# Reading a minibinder interface on ribosomal RNA large subunit methyltransferase H

The starting design is a 78-residue minibinder that sets three helices against bacterial ribosomal RNA large subunit methyltransferase H. Helix 3 supplies most of the interface, lying across a largely helical face of the target, while helices 1 and 2 touch neighboring patches.

Target sequence: MQIDLIAVGKRIPAWIESGFKEYTKRLPKNINFKLIEINPAVRGKSNSAENYKLKEEENINAALAKDSLMIIFDEHGKSISSTSLAKKLQSWNDEQQHISLIIGGPDGLSDEIKKKANQTWSLSEMTLPHGLVRVMVVEQLYRAWSITQNHPYHRE

Starting binder: SAMSPALRARALDVFRLMVPLFRAAARGERMGIDEEEIEARAKALGLTEEELFEFYALLAETLREVNAEEAEEARRRQ

Co-folded model of the target and the binder:
Amino acid sequence: MQIDLIAVGKRIPAWIESGFKEYTKRLPKNINFKLIEINPAVRGKSNSAENYKLKEEENINAALAKDSLMIIFDEHGKSISSTSLAKKLQSWNDEQQHISLIIGGPDGLSDEIKKKANQTWSLSEMTLPHGLVRVMVVEQLYRAWSITQNHPYHRE
Amino acid sequence: SAMSPALRARALDVFRLMVPLFRAAARGERMGIDEEEIEARAKALGLTEEELFEFYALLAETLREVNAEEAEEARRRQ
Repeated sequence: MQIDLIAVGKRIPAWIESGFKEYTKRLPKNINFKLIEINPAVRGKSNSAENYKLKEEENINAALAKDSLMIIFDEHGKSISSTSLAKKLQSWNDEQQHISLIIGGPDGLSDEIKKKANQTWSLSEMTLPHGLVRVMVVEQLYRAWSITQNHPYHRE
Repeated sequence: SAMSPALRARALDVFRLMVPLFRAAARGERMGIDEEEIEARAKALGLTEEELFEFYALLAETLREVNAEEAEEARRRQ
């Protein structure tokens, strides 16, 4: 299966980047994982949060793989269990699906991206630090994979 | 495990200090999460890249515990 993580933000703390890379190294080869970083809109000009989201939307759409299953992360999205995600990983692998996972910038995702999404998920009912979201996404992928393999990681 | 029990206990203490900041941010309070502060606290642990892997596993577990507590509190208010 192919999983593209489209994340707004290129300059994250080195500590967070190192954690992200460590998890991506551990993903199995049947998960072809790709990070696509989107430059955030420049904040502080005479623009609104809506204008920042619109600029980021254009770049997200350009990175979005044609005919991929589009899943966005939003704090108001549906909570998904590691067990449910494990079942989805198995199905996606069996069907050779192409998945686009999308994380917005500091102001979130545009309404057009939200309407276009096939599914909307939440990692936490809490607002997470922007840079941590990508680490939490890849940890959840690894945990779900460990469930499909009965690997001890998922029981911790 | 790659992480000693003593280092693991310190890592959990670091993450538990961050949980109230996450709750305040979720309620819309002005206590933001400072990623540089989190990085400084994690670096003070002297983690290798493999230990950083386990450190993020502990963070994920802590966040799941907090989410479960929030859901239980919401049920009690009904």

On helix 3, binder Phe53 sits among the target's Tyr23, Tyr142 and Tyr153, and binder Arg64 pairs with target Glu139. Helix 2 covers target Trp15, and Phe22 on helix 1 rests against the target's Pro129 and Leu132. All structures here are modeled, so read every effect on binding as a prediction rather than a measurement. Each variant is compared with its parent, the best design up to that point.

## Helix 1 and the target's tyrosine cluster

Phe15Ile changes a helix 1 residue that has no consistent contact with the target. The variant is predicted to outperform its parent by a wide margin, and the mutation is carried forward. Ile15 makes no consistent contact either, although binder Ala25 gains target Thr127 and binder Leu59 loses target Leu132. The contacts don't explain so large an effect; a change in the binder's internal packing is one possibility.

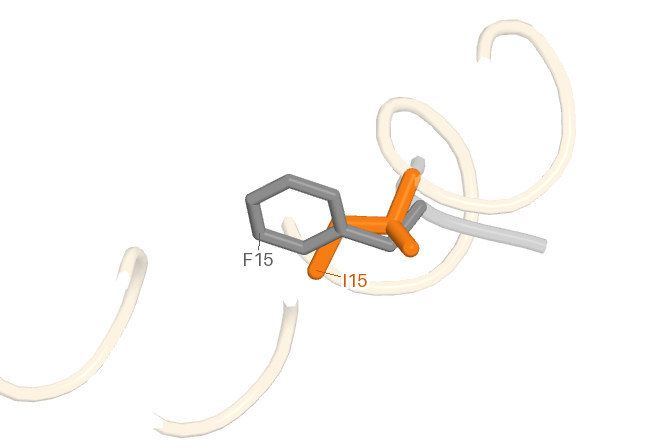
Phe15Ile is shown with the old side chain gray and the new one orange; target residues, blue in the close-ups, are too distant to appear here. Here and below, any dashes link polar atoms that lie close in one sampled model; the text goes by what most predictions agree on, which may be fewer bonds.

Phe53Met replaces the ring lying against the target's Tyr23, Arg26, Tyr142 and Tyr153. The substitution sharply reduces predicted affinity. Methionine keeps the backbone hydrogen bond to target Tyr23 and adds target Glu22, but misses target Tyr153, and contacts with the target's Met126 and Thr127 drop away elsewhere. A flexible chain probably fills this aromatic site less well than a flat ring.

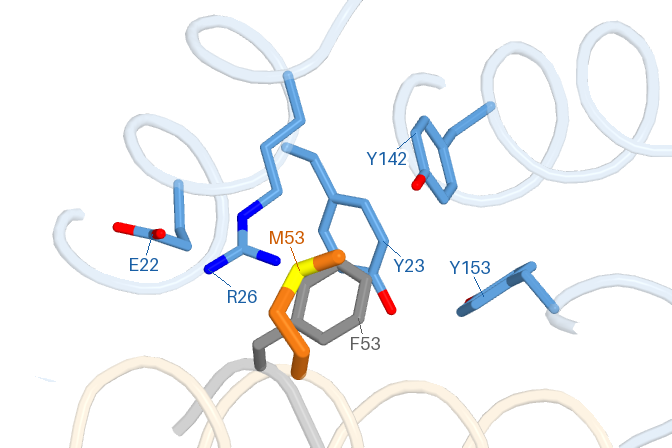
Phe53Met is shown with target Glu22, Tyr23, Arg26, Tyr142 and Tyr153.

## The edges of the interface

Glu35His alters a helix 2 residue that only grazes target Pro129. It is predicted to benefit binding and joins Ile15 in the parent. His35 packs against that proline, although binder Phe55 loses target Trp15 and binder Leu63 loses target Leu128. An imidazole ring is plausibly a better partner for proline's nonpolar surface than a charged carboxylate.

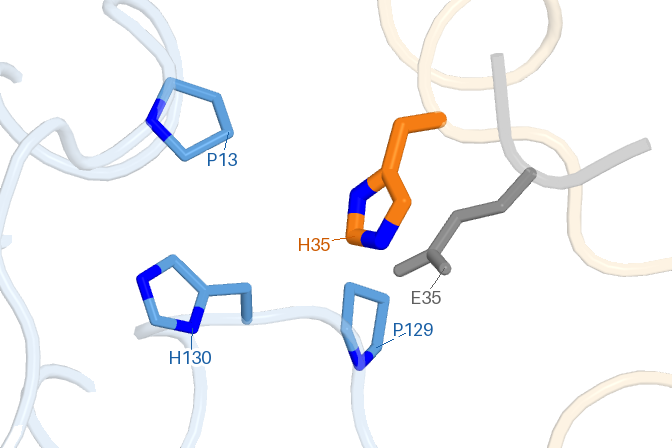
Glu35His is shown with target Pro13, Pro129 and His130.

Glu50Tyr replaces a helix 3 residue that forms a salt bridge with target Arg26. Modeled binding is reduced. The tyrosine only brushes the arginine, and binder Phe22 and Leu59 each lose some packing. The likely cost is giving up a charge pair for a ring that finds little to lie against.

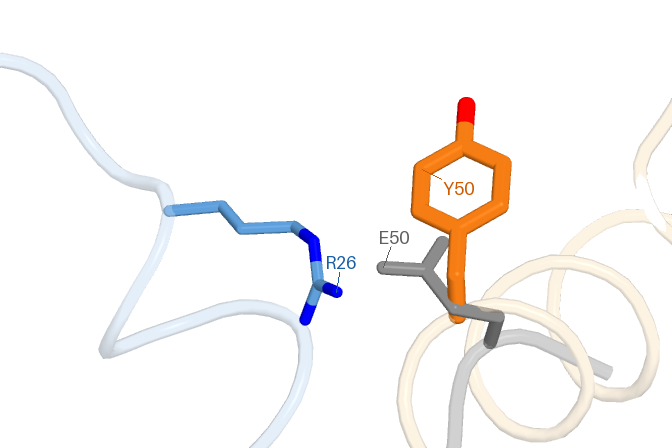
Glu50Tyr is shown beside target Arg26.

Asn67Ala removes a helix 3 amide that hydrogen-bonds to target Ser124 and the backbone of target Leu123. With this mutation, the binder is expected to bind less strongly. Ala67 touches target Met126, and binder His35 gains a hydrogen bond to target Trp15, but the amide's bonds are gone, along with some packing elsewhere. A methyl group apparently cannot replace a polar attachment to this loop.

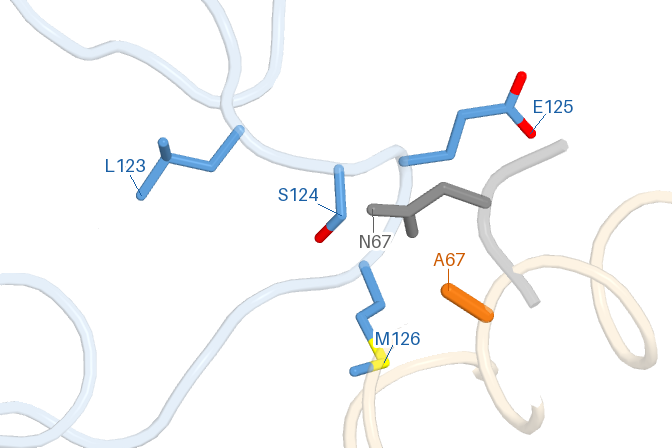
Asn67Ala is shown with target Leu123, Ser124, Glu125 and Met126.

## The target's Thr127 loop and the face under helix 3

Phe22Tyr adds a hydroxyl to a binder residue that contacts the target's Met126, Leu128, Pro129 and Leu132 and shares a backbone hydrogen bond with target Thr127. Compared with the parent, it produces looser predicted binding. Only the Leu128 contact survives. The hydroxyl may be too bulky or too polar for this mostly hydrophobic spot.

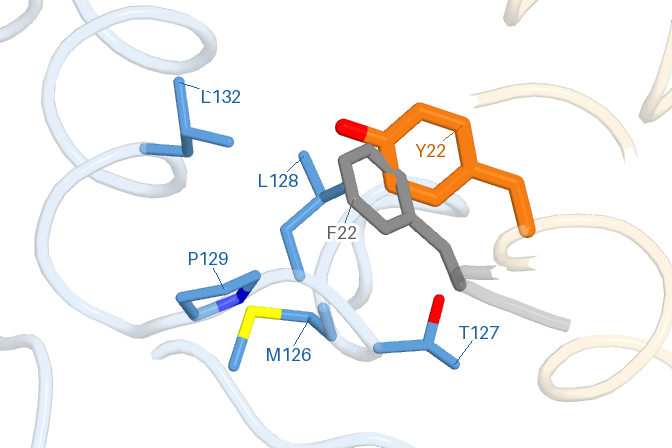
Phe22Tyr is shown with target Met126, Thr127, Leu128, Pro129 and Leu132.

Phe53Ile puts a branched aliphatic residue in place of the ring among the target's tyrosines and Arg26. The variant is predicted to fall far short of the parent. It cannot be placed on the target with confidence, so there are no new contacts to interpret. Together with methionine, it suggests that hydrophobicity alone is insufficient here.

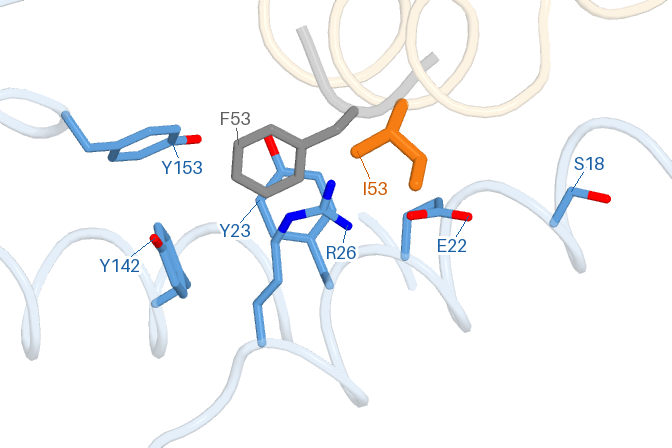
Phe53Ile is overlaid on the parent's pose with target Ser18, Glu22, Tyr23, Arg26, Tyr142 and Tyr153.

Ala25Leu enlarges a small helix 1 residue resting against target Thr127. The substitution greatly lowers computed affinity, and no reliable bound arrangement emerges. A reasonable guess is that the helix approaches the target loop too closely to leave room for leucine.

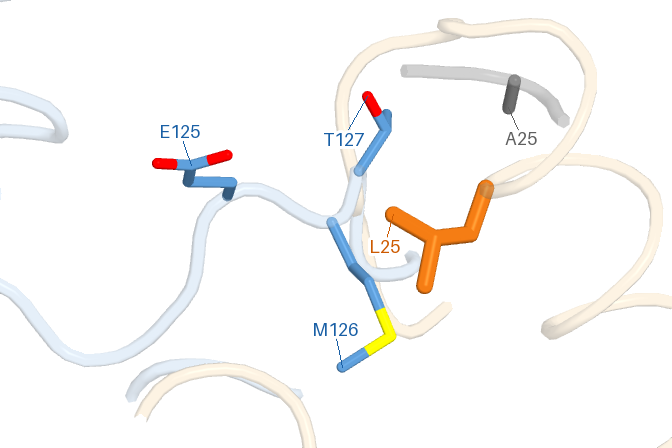
Ala25Leu is overlaid on the parent's pose with target Glu125, Met126 and Thr127.

Phe53Gln offers a polar amide to the target tyrosines and Arg26 that surround the phenyl ring. It is predicted to be highly detrimental to binding, and the variant's placement is uncertain. Glutamine could in principle hydrogen-bond to tyrosine, but that seems a poor substitute for a broad aromatic surface.

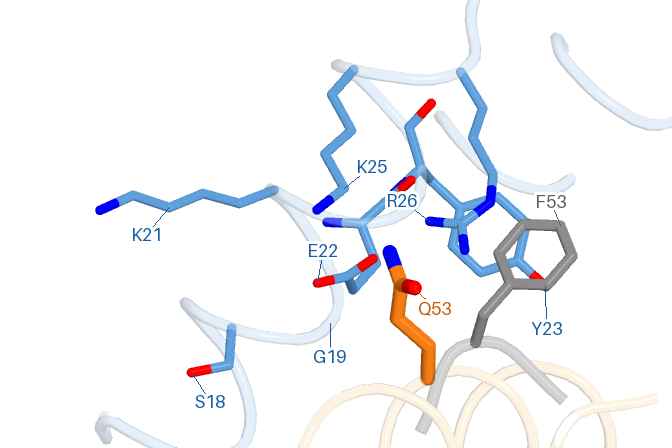
Phe53Gln is overlaid on the parent's pose with target residues including Glu22, Tyr23, Lys25 and Arg26.

Arg64Lys keeps the positive charge of a binder residue that pairs with target Glu139 and lies against the like-charged target Arg143. Predicted binding is much reduced, with no trustworthy model of the complex. Charge alone therefore seems inadequate. Arginine's flat guanidinium reaches farther, offers more hydrogen bonds and can stack against another arginine, any of which might matter here.

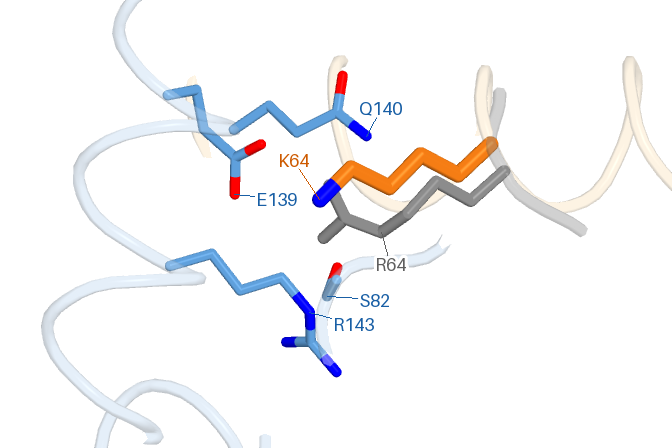
Arg64Lys is overlaid on the parent's pose with target Ser82, Glu139, Gln140 and Arg143.

Phe53Asp swaps the ring contacting the target's Arg26 and tyrosine cluster for a short acid. This binder is expected to bind far less strongly, and again its position is unresolved. Aspartate presumably leaves the site underfilled, and its charge may also be unwelcome near target Glu22. All the replacements at this position point to a need for the ring.

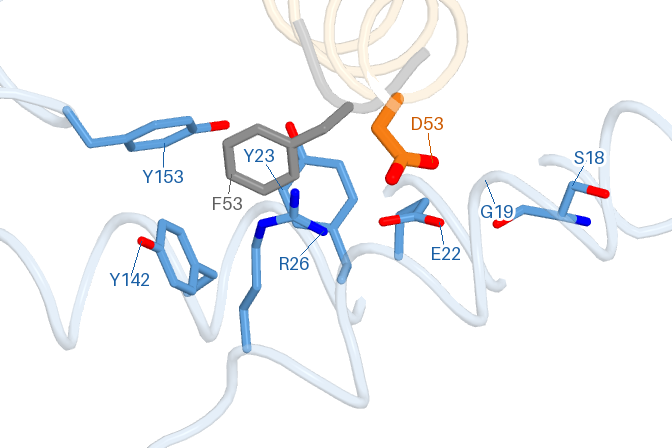
Phe53Asp is overlaid on the parent's pose with target residues including Glu22, Tyr23, Arg26, Tyr142 and Tyr153.

## Around the target's Trp15 and Pro129

Ala42Ile enlarges a helix 2 residue that scarcely reaches target Trp15. Against the parent, it produces much tighter predicted binding, and it is carried forward with Ile15 and His35. Ile42 packs against the indole, and binder His35 now hydrogen-bonds to the same tryptophan. On helix 1, Ala25 gains target Pro129 and Ala26 forms a backbone hydrogen bond with target Thr127, while binder Phe22, Tyr56 and Leu59 give up some contacts. Isoleucine probably fills a gap beside the tryptophan and lets the neighboring helices settle.

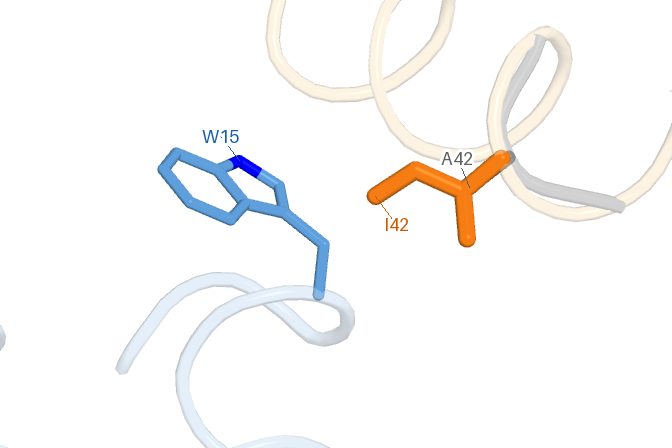
Ala42Ile is shown beside target Trp15, with the previous binder overlaid on the new pose.

Ala25Thr introduces a branched, polar side chain where the binder's alanine now meets target Pro129. The variant is predicted to underperform the parent badly. Thr25 touches target Thr127 instead, and binder Ala26 loses its backbone hydrogen bond there, although a salt bridge appears between binder Glu61 and target Arg143. As with leucine, extra bulk probably keeps helix 1 from seating against the loop.

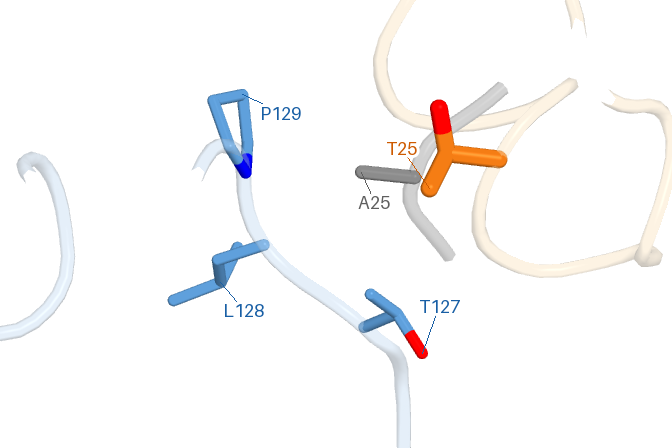
Ala25Thr is shown with target Thr127, Leu128 and Pro129.

## Helix 3 over the target's Met136

Ala60Leu extends a binder side chain that touches the target's Met136 and Glu139. The substitution is roughly neutral for predicted affinity, so the parent keeps alanine. Leu60 retains Glu139 and reaches the target's Tyr23 and Val135 in place of Met136. Meanwhile, binder Ala57 loses target Tyr153 and binder Arg64 loses a hydrogen bond to target Gln140. The gains and losses may simply cancel.

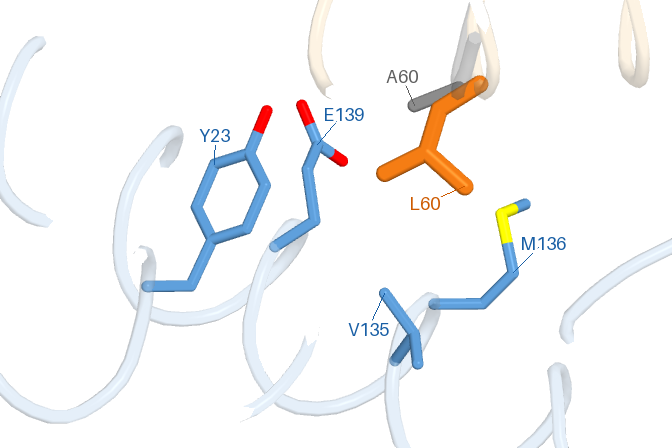
Ala60Leu is shown with target Tyr23, Val135, Met136 and Glu139.

Leu63Met changes a binder residue nestled among the target's Leu128, Pro129, Leu132 and Met136. It is predicted to be detrimental to binding. Methionine keeps only Leu128 and Met136, and helix 1 loses contacts with the target's Thr127, Pro129 and Leu132. Leucine's branched shape likely fits this patch better and helps support helix 1 beside it.

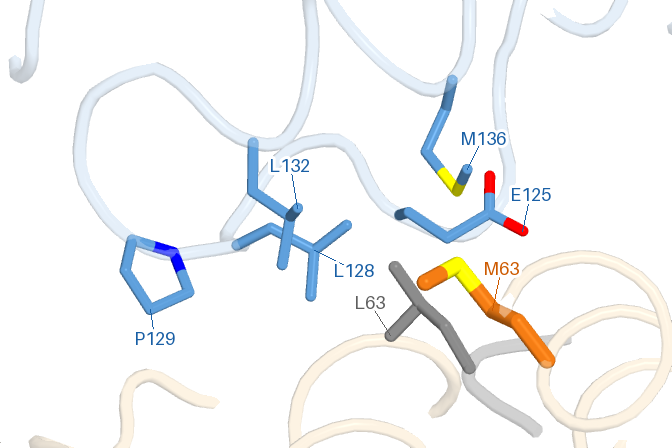
Leu63Met is shown with target Glu125, Leu128, Pro129, Leu132 and Met136.

Ala60His puts a polar ring where the binder's methyl group meets target Met136 and Glu139. Computed binding is reduced. His60 keeps both contacts and adds target Tyr23, yet helix 1 again loses contacts with the target's Thr127, Pro129 and Leu132. Since leucine is tolerated, size alone is an unlikely cause; histidine's rigidity or polarity may be harder to accommodate.

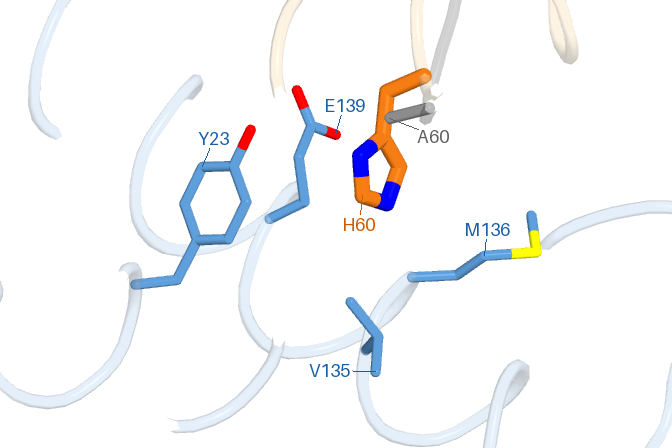
Ala60His is shown with target Tyr23, Val135, Met136 and Glu139.

## Packing along the target's Trp15 helix and nearby loop

Ile38Phe places an aromatic ring at a helix 2 position already touching target Trp15. The resulting binder is expected to bind less strongly. Phe38 still touches the tryptophan, so the contacts don't explain the decline.

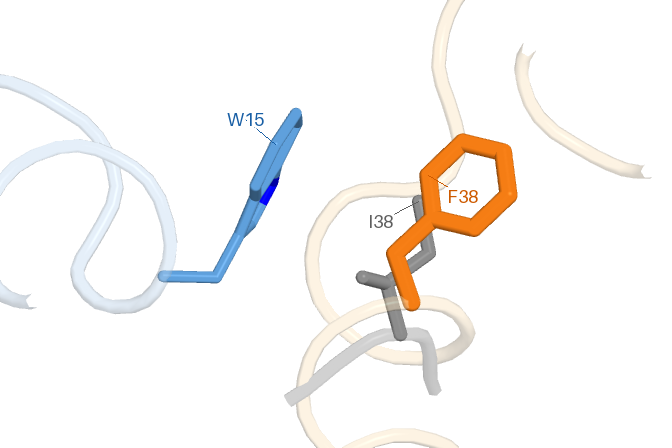
Ile38Phe is shown beside target Trp15.

Leu52Phe enlarges a helix 3 residue lying against target Glu22. Relative to the parent, it gives much looser modeled binding. Phe52 keeps that contact and adds target Ser18, while binder Arg64 loses its hydrogen bond to target Gln140. The ring may nudge helix 3 out of its preferred position, though these modest changes hardly account for the size of the drop.

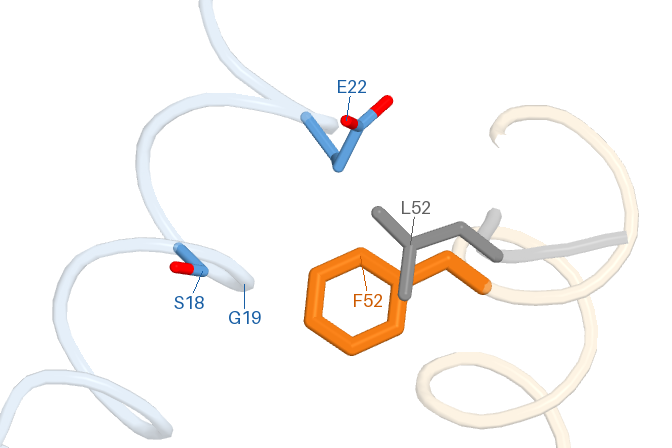
Leu52Phe is shown with target Ser18, Gly19 and Glu22.

Phe22Asn substitutes a small amide for the helix 1 ring, which in this parent rests on the target's Pro129 and Leu132. The variant is predicted to perform far worse than the parent. Asn22 has no stable target contact, and the binder shifts. Its Met18 leaves target Trp15 for a backbone hydrogen bond with target Thr127, its Pro20 meets the target's Glu125 and Met126, and its Leu21 and Ala25 leave target Pro129. Taken with the tyrosine variant, this suggests that a fully nonpolar ring holds helix 1 in register.

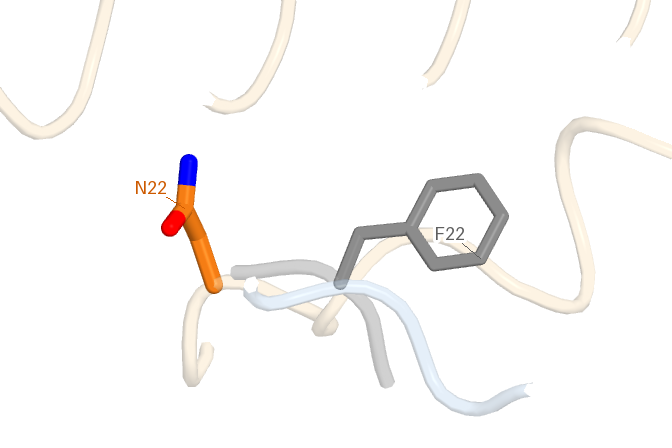
Phe22Asn is shown with the parent overlaid on the new pose and no target residue near enough to draw.

## The whole interface

The best design overall is Phe15Ile+Glu35His+Ala42Ile, which is predicted to bind far better than the starting design.

Final binder: SAMSPALRARALDVIRLMVPLFRAAARGERMGIDHEEIEARIKALGLTEEELFEFYALLAETLREVNAEEAEEARRRQ

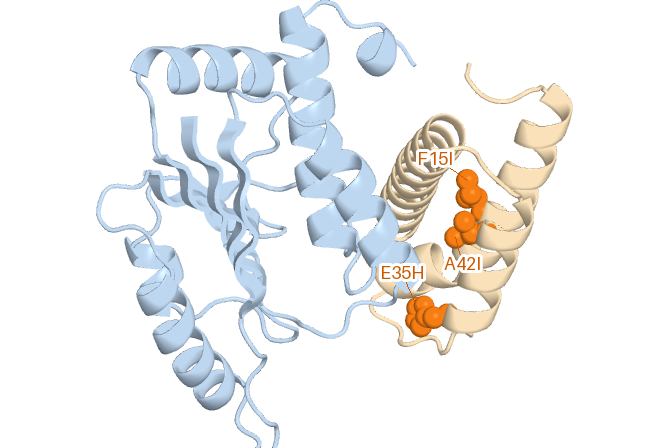
The final complex is shown with the target pale blue, the binder pale orange and the side chains from Phe15Ile+Glu35His+Ala42Ile as orange spheres.

The predictions favor a binder that fits closely around the target's Trp15, its tyrosine cluster and its Thr127 loop. For the tryptophan, that means isoleucines at binder positions 38 and 42, with a histidine at 35 that can both pack and hydrogen-bond. The tyrosines are best served by the aromatic ring of binder Phe53. The loop and adjoining helix favor the binder's nonpolar Phe22, small Ala25 and branched Leu63. Away from direct contact, isoleucine is preferred to phenylalanine at binder position 15.

The favored polar residues are binder Glu50 opposite target Arg26, binder Arg64 reaching the target's Glu139 and Gln140, and binder Asn67 bonding to the target backbone, at Met126 in the final model.

The predictions argue most strongly against removing the binder's rings at 22 and 53, enlarging 25, placing phenylalanine at 52 or exchanging Arg64 for lysine. Binder position 60 tolerates leucine without benefit but disfavors histidine. Even the conservative-looking Phe22Tyr, Leu63Met and Ile38Phe weaken predicted binding, so side-chain shape appears to matter here as well as chemical class.